Interviewer: This site on the toxin HigB-2 mixes nonpolar side chains with charged ones, so a binder has to cover greasy surface while accommodating both acids and bases.

The target is: MALYTFIELPPFESLRDELFDDQGYSELQYHLLEHPESGVVIPGTGGCRKLRWSVNGKGKRGGARVIYFLRLAQGHIVMIAAYGKGERDDLPRSWLKRIKEAYEHEQNQKSR

The starting design, an 81-residue minibinder, is: SEEEKEAYEKIKEELEKEAEEILEGASDEESDEDVERELEKKFFKILVHPKYSEEILEALFDYREKLIKETLERRRRRRRR

Structure prediction before any mutation:
Amino acid sequence: MALYTFIELPPFESLRDELFDDQGYSELQYHLLEHPESGVVIPGTGGCRKLRWSVNGKGKRGGARVIYFLRLAQGHIVMIAAYGKGERDDLPRSWLKRIKEAYEHEQNQKSR
Amino acid sequence: SEEEKEAYEKIKEELEKEAEEILEGASDEESDEDVERELEKKFFKILVHPKYSEEILEALFDYREKLIKETLERRRRRRRR
Repeated sequence: MALYTFIELPPFESLRDELFDDQGYSELQYHLLEHPESGVVIPGTGGCRKLRWSVNGKGKRGGARVIYFLRLAQGHIVMIAAYGKGERDDLPRSWLKRIKEAYEHEQNQKSR
Repeated sequence: SEEEKEAYEKIKEELEKEAEEILEGASDEESDEDVERELEKKFFKILVHPKYSEEILEALFDYREKLIKETLERRRRRRRR
């Protein structure tokens, strides 16, 4: 089993508890540990992926969208955003790119 | 357009209102990083709605960043007596 660390950015944390209960989030994490490349690459974002996920525990049948990217050399799965199907079909690609770049810039300042 | 300009201003007001609520509700025990994270979470929830054009969202993304910095500076001044 590959060992990955999940890093949650504020846009993911913002709606996480509205979308997932603890068991639902654990199931999402197990899926990504086994299939980290299962999300579809979003063109123009520098490697962000979109995963459609079934939502349990809230009694809703609506799907969730999970945006993440992989830092394989660091063993990280970076959870960028989560939102419901009813919120928006897609986030702007430029937003996702800027969020990812801001995170990577911050990490470069910490790593030398 | 007129409609986009009006929408932009209304969303700015909503972000400003939420920033003030977070600033007023923050305890002295919360770090600047904790407050910043709360601002970012609340702003994303406001901005995720599908009614906004990509150009408006880009401008609001920039404004949001400025607003967060200003809010944290005001909090630092309140904590320094």

How do they meet?

Designer: Binder helix 2 lies along target P10 to E18 and reaches target L91 and W95. A loop passes target E87 and R88, and helix 3 faces target P92, W95 and R98. All structures and binding effects here are computed, not measured.

Interviewer: The first round pairs R37Q with Y52F. I'm worried they might wreck binding. Should I be?

Designer: Yes, binding is predicted to worsen, so the starting design remains the parent sequence. In helix 2, R37 forms a salt bridge with target E13 and a hydrogen bond to the backbone of target E8. Glutamine keeps only the packing against target P10. Loop residue 52 grazes target R88 either way, so the lost arginine is the likelier cause.

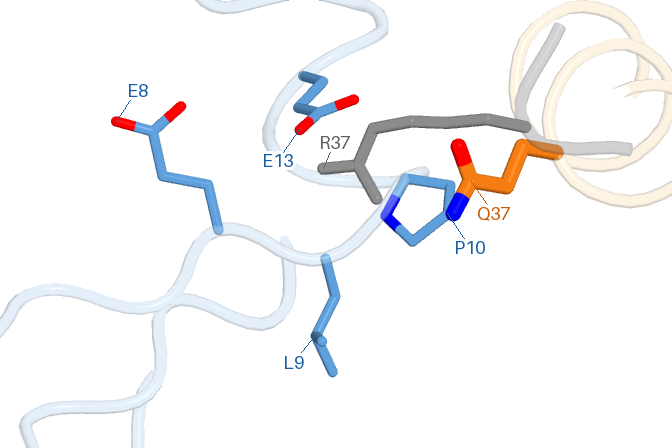
R37Q, with the old side chain in gray, the new one in orange, and target E8, L9, P10 and E13 in blue. Only one of the repeated predictions is pictured each time, with dashes for its possible hydrogen bonds; only those that persist from model to model count as bonds in the text.

Interviewer: Tell me if E40Q with R64A compromises binding.

Designer: It doesn't; predicted binding strengthens, and this becomes the parent sequence. Helix 2 residue 40 rests on target P10 before and after, while helix 3 residue 64 has no lasting contact. Elsewhere, binder F44 gains target L15, binder L57 gains target R88, and binder F61 trades target R98 for P92. The mutated residues' own contacts don't explain the gain.

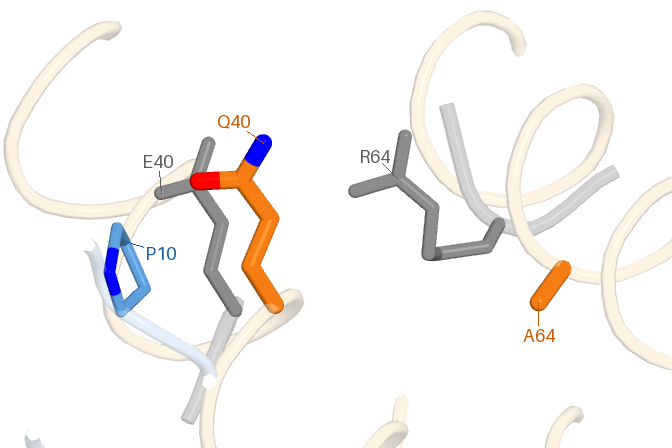
E40Q and R64A, shown with target P10.

Interviewer: Is R37L with K41D expected to be affinity-enhancing or affinity-reducing?

Designer: Expected to be strongly reducing, with no reliable bound structure. In the parent sequence, R37 pairs with target E13, and its helix 2 neighbour K41 lies against target P10, E13 and S14. Removing both positive charges and placing an acid near that glutamate plausibly turns attraction into repulsion.

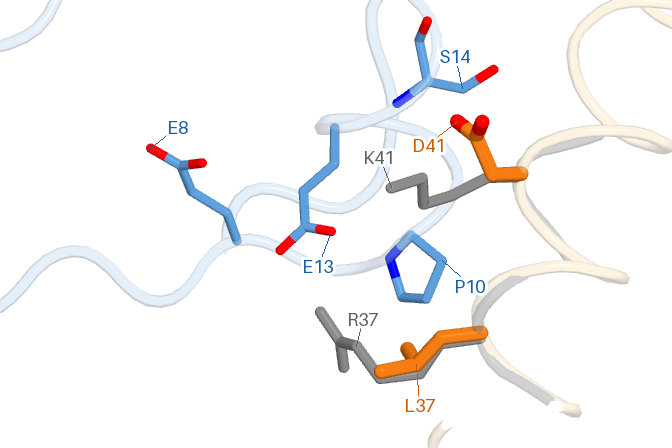
R37L and K41D overlaid on the earlier design's pose, with target E8, P10, E13 and S14.

Interviewer: Does K41D with D62N make the binder–target association less stable?

Designer: Yes, the modelled association becomes far less stable, again without a trustworthy pose. Binder R37 is retained this time, so suspicion falls on the shared K41D. However, D62N in helix 3 also removes the charge that pairs with target R98, so neither mutation is isolated.

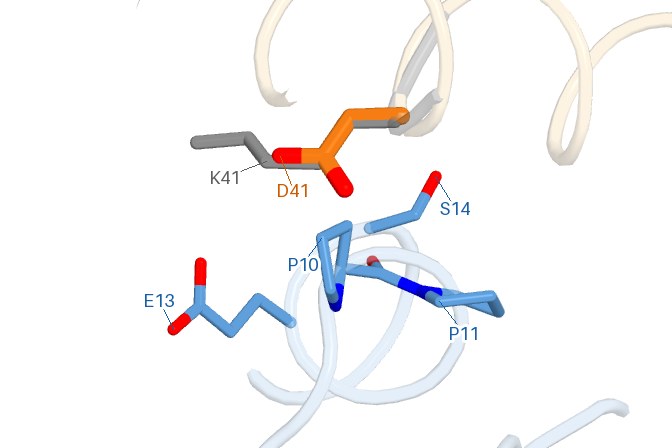
K41D overlaid on the earlier design's pose, with target P10, P11, E13 and S14.

Interviewer: Should I worry that K42A and F61H might wreck binding?

Designer: Yes, it is predicted to worsen sharply. Helix 2 residue 42 has no steady partner in either form. In helix 3, F61 covers target P92 and W95; histidine still touches W95 and hydrogen-bonds to it, but lets go of P92. Binder E65 also stops packing against that tryptophan. I infer that a polar ring is a poor substitute for broader nonpolar coverage.

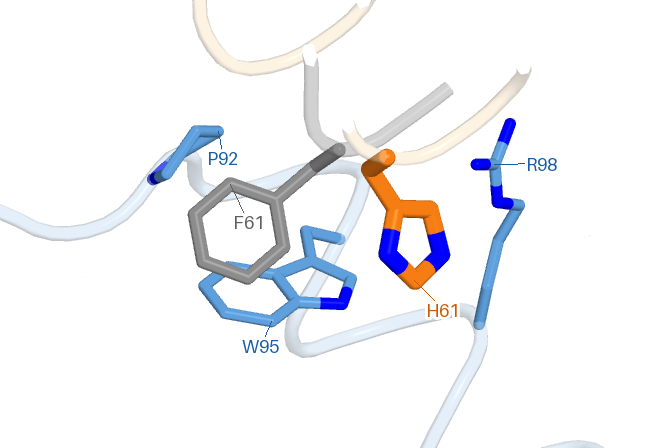
F61H, with target P92, W95 and R98.

Interviewer: Tell me whether F44W plus F61W compromises binding.

Designer: Yes, predicted binding is badly compromised, and no dependable pose emerges. F44, in helix 2, nestles among target P11, S14, L15, A81, L91 and W95, and binder F61 leans on the same W95. Enlarging both rings may overcrowd that area.

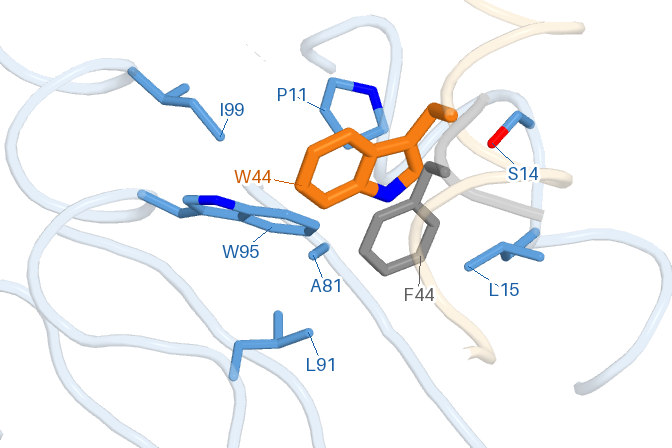
F44W, with target P11, S14, L15, A81, L91, W95 and I99.

Interviewer: Would you expect H49R with Y52V to enhance or reduce affinity?

Designer: It is expected to enhance it, and both mutations join the parent sequence. At the end of helix 2, H49 only brushes target E87, while arginine brushes E87 and R88. In the loop, Y52 has a backbone hydrogen bond with target R88, which valine merely skims. A positive charge near target E87 may help, but such faint contacts don't settle the cause.

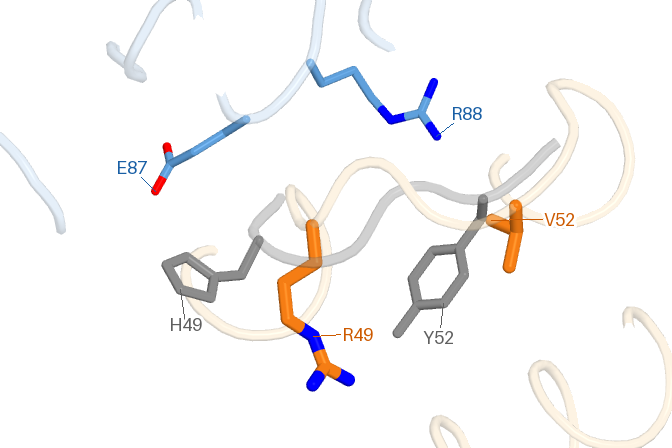
H49R and Y52V, with target E87 and R88.

Interviewer: Do F44Y and F61V make the association less stable?

Designer: Yes, it is computed to be less stable. Binder Y44 adds a hydrogen bond to the backbone of target A82 but loses target L91. Binder V61 keeps target W95 and loses P92. The new bond apparently cannot make up for the thinner nonpolar packing, though either mutation could be responsible.

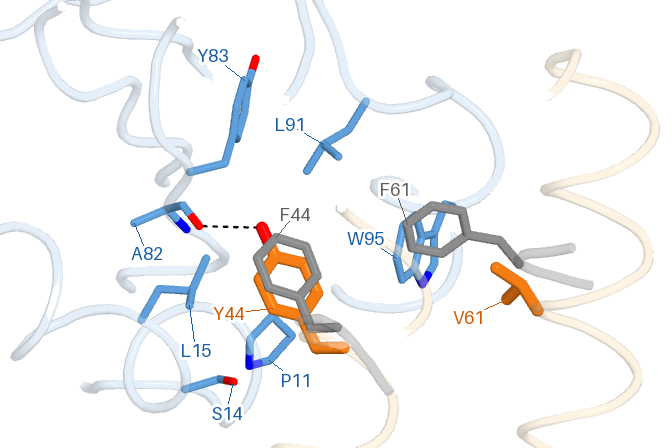
F44Y and F61V, with target P11, S14, L15, A82, Y83, L91 and W95.

Interviewer: I'm worried R37M and D62M might wreck binding. Should I be?

Designer: No, they seem to leave predicted binding alone, and the parent sequence stays. Binder M37 keeps target P10 but gives up the salt bridge to E13, and binder M62 gives up the one to target R98. Binder K41 now bridges to target E13, which may compensate. So losing R37 is probably not the whole explanation for the first round; methionine may suit the proline better than glutamine does.

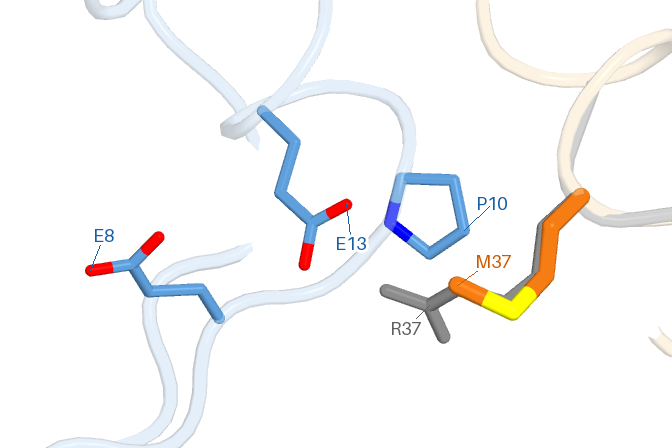
R37M, with target E8, P10 and E13.

Interviewer: Tell me if V52D with F61Y compromises binding.

Designer: Yes, severely, according to the prediction. Binder D52 loses valine's light touch on target R88, while Y61 covers target P92 and W95 just as phenylalanine does. Those contacts don't account for so large a drop. Possible costs are an acid near target E87 or a hydroxyl shielded from water.

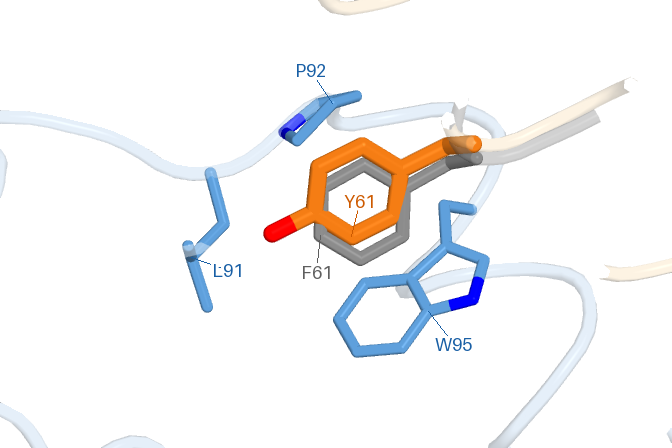
F61Y, with target L91, P92 and W95.

Interviewer: Is E6R with R49K expected to raise or lower affinity?

Designer: Expected to do neither, so they aren't kept. Residue 6, in helix 1, has no steady contact with the target. Binder K49 stays just within reach of target E87 while slipping away from R88. Lysine preserves the charge, which may be enough here.

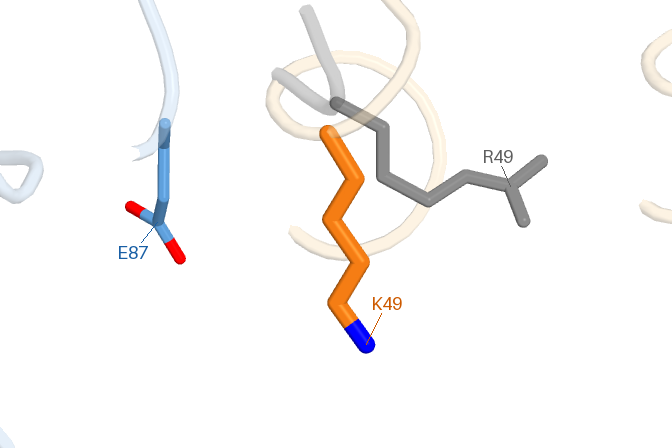
R49K, with target E87.

Interviewer: Does F44W with E65M destabilize the association?

Designer: Yes, the modelled complex is less stable. Binder W44 keeps phenylalanine's partners and adds hydrogen bonds to the backbone of target P11 and A82. In helix 3, however, E65 hydrogen-bonds to target W95, packs against it and pairs with target R98, and methionine does none of this. Binder F61 also loses target P92. Tryptophan can evidently be accommodated at 44, and the loss may come from either mutation.

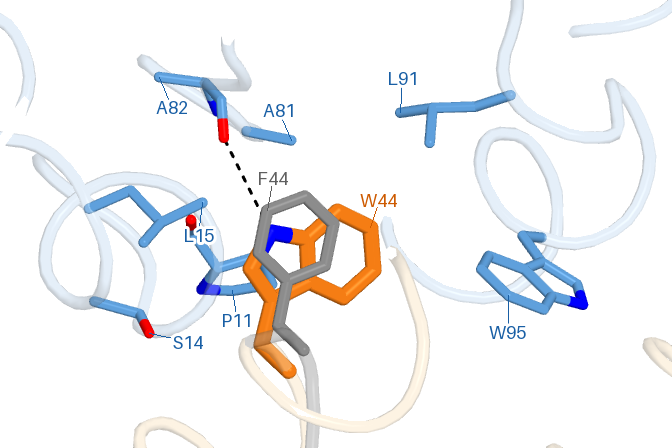
F44W, with target P11, S14, L15, A81, A82, L91 and W95.

Interviewer: Should I be worried about P50A and S53N wrecking binding?

Designer: No, they are predicted to enhance it, and both enter the parent sequence. In the loop, P50 hardly reaches target R88, whereas alanine makes a backbone hydrogen bond with it. Residue 53 has no steady contact either way. Binder R49 gains salt bridges to target E18 and E87, although binder F44 loses target S14 and L15. Removing proline's constraint may let the loop settle closer, but S53N could contribute too.

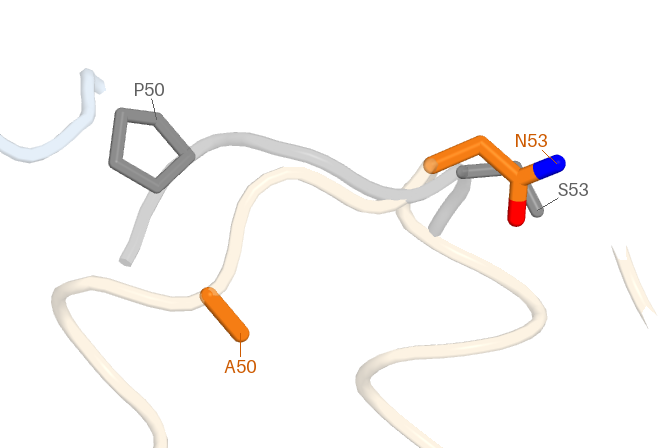
P50A and S53N, with the old binder overlaid on the new pose and no target residue near enough to draw.

Interviewer: Tell me whether F44L with V48A compromises binding.

Designer: Yes, predicted binding falls steeply, leaving no credible pose. In the parent sequence, F44 sits against target P11, A81, L91 and W95, and V48, a turn along helix 2, meets target Y83 and R88. Shrinking both probably leaves the nonpolar centre of the interface underfilled.

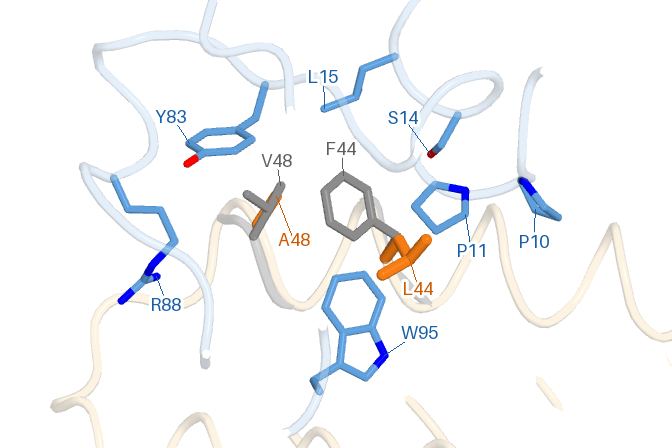
F44L and V48A overlaid on the earlier design's pose, with target P10, P11, S14, L15, Y83, R88 and W95.

Interviewer: Are L57A and I68T expected to be affinity-enhancing or affinity-reducing?

Designer: Expected to be reducing. Both lie in helix 3, where residue 68 has no steady contact before or after. Binder L57 spans target R88 and P92, while alanine touches W95 instead. Binder E58 and F61 also lose target P92, and binder V52 loses a backbone hydrogen bond with target R88. Leucine's bulk may help seat this helix.

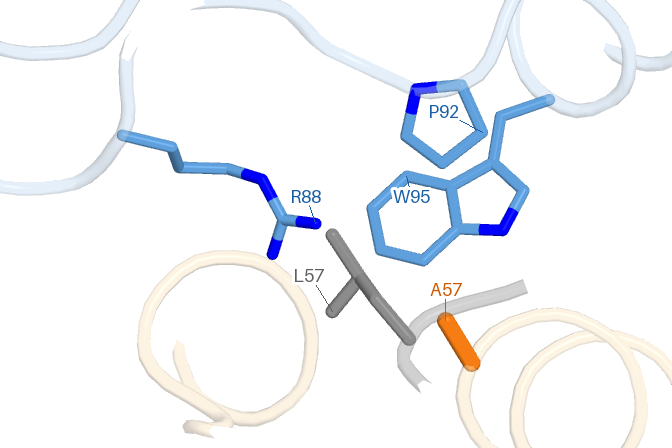
L57A, with target R88, P92 and W95.

Interviewer: Do I56V and D62L make the association less stable?

Designer: No, computed stability is about the same, and the parent sequence stays. Helix 3 residue 56 has no lasting target contact in either form. Binder L62 only grazes target R98, where aspartate forms a salt bridge. As with D62M, that bridge looks dispensable, perhaps because binder E65 also pairs with the arginine.

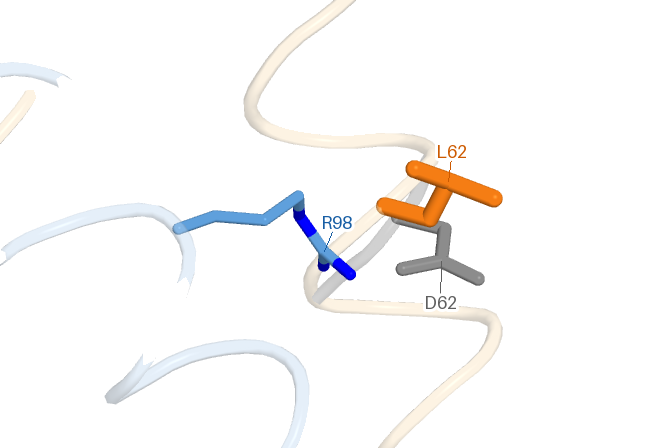
D62L, with target R98.

Interviewer: Which design comes out best overall?

Designer: The one carrying E40Q, R64A, H49R, Y52V, P50A and S53N. It is predicted to bind far better than the start, with a confidently modelled interface.

Its sequence is: SEEEKEAYEKIKEELEKEAEEILEGASDEESDEDVERELQKKFFKILVRAKVNEEILEALFDYAEKLIKETLERRRRRRRR

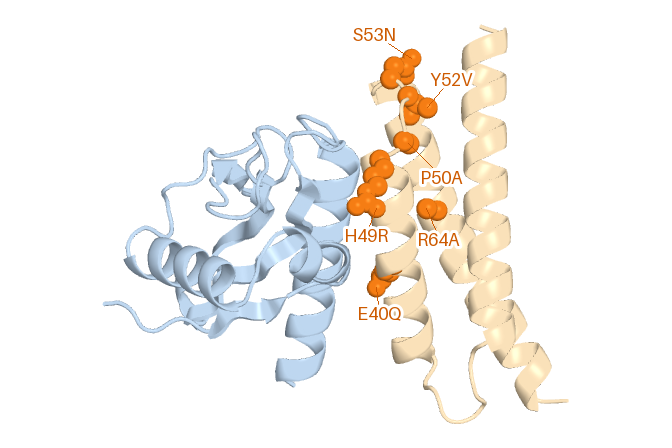
The whole final complex, with the target in pale blue, the binder in pale orange, and side chains that differ from the start as orange spheres.

Interviewer: So what does this target want from a binder?

Designer: The predictions favor a nonpolar centre: binder F44 against target P11, A81, L91 and W95, binder V48 against target Y83, binder L57 against target R88 and P92, and binder F61 across target P92 and W95. Around it, they favor positive side chains on helix 2, with K41 near target E13, K45 near target E18, and R49 between target E18 and E87. The preferred loop has A50 and V52 making backbone hydrogen bonds with target R88, and binder E65 supplies an acid for target R98. Binder positions 37 and 62 can tolerate some nonpolar replacements.

Because the mutations come in pairs, individual blame remains an inference. Still, the predictions argue against acids at binder positions 41 and 52, against smaller side chains at 44, 48 and 57, and against trading either interface phenylalanine for a larger or more polar ring, even when it adds a hydrogen bond.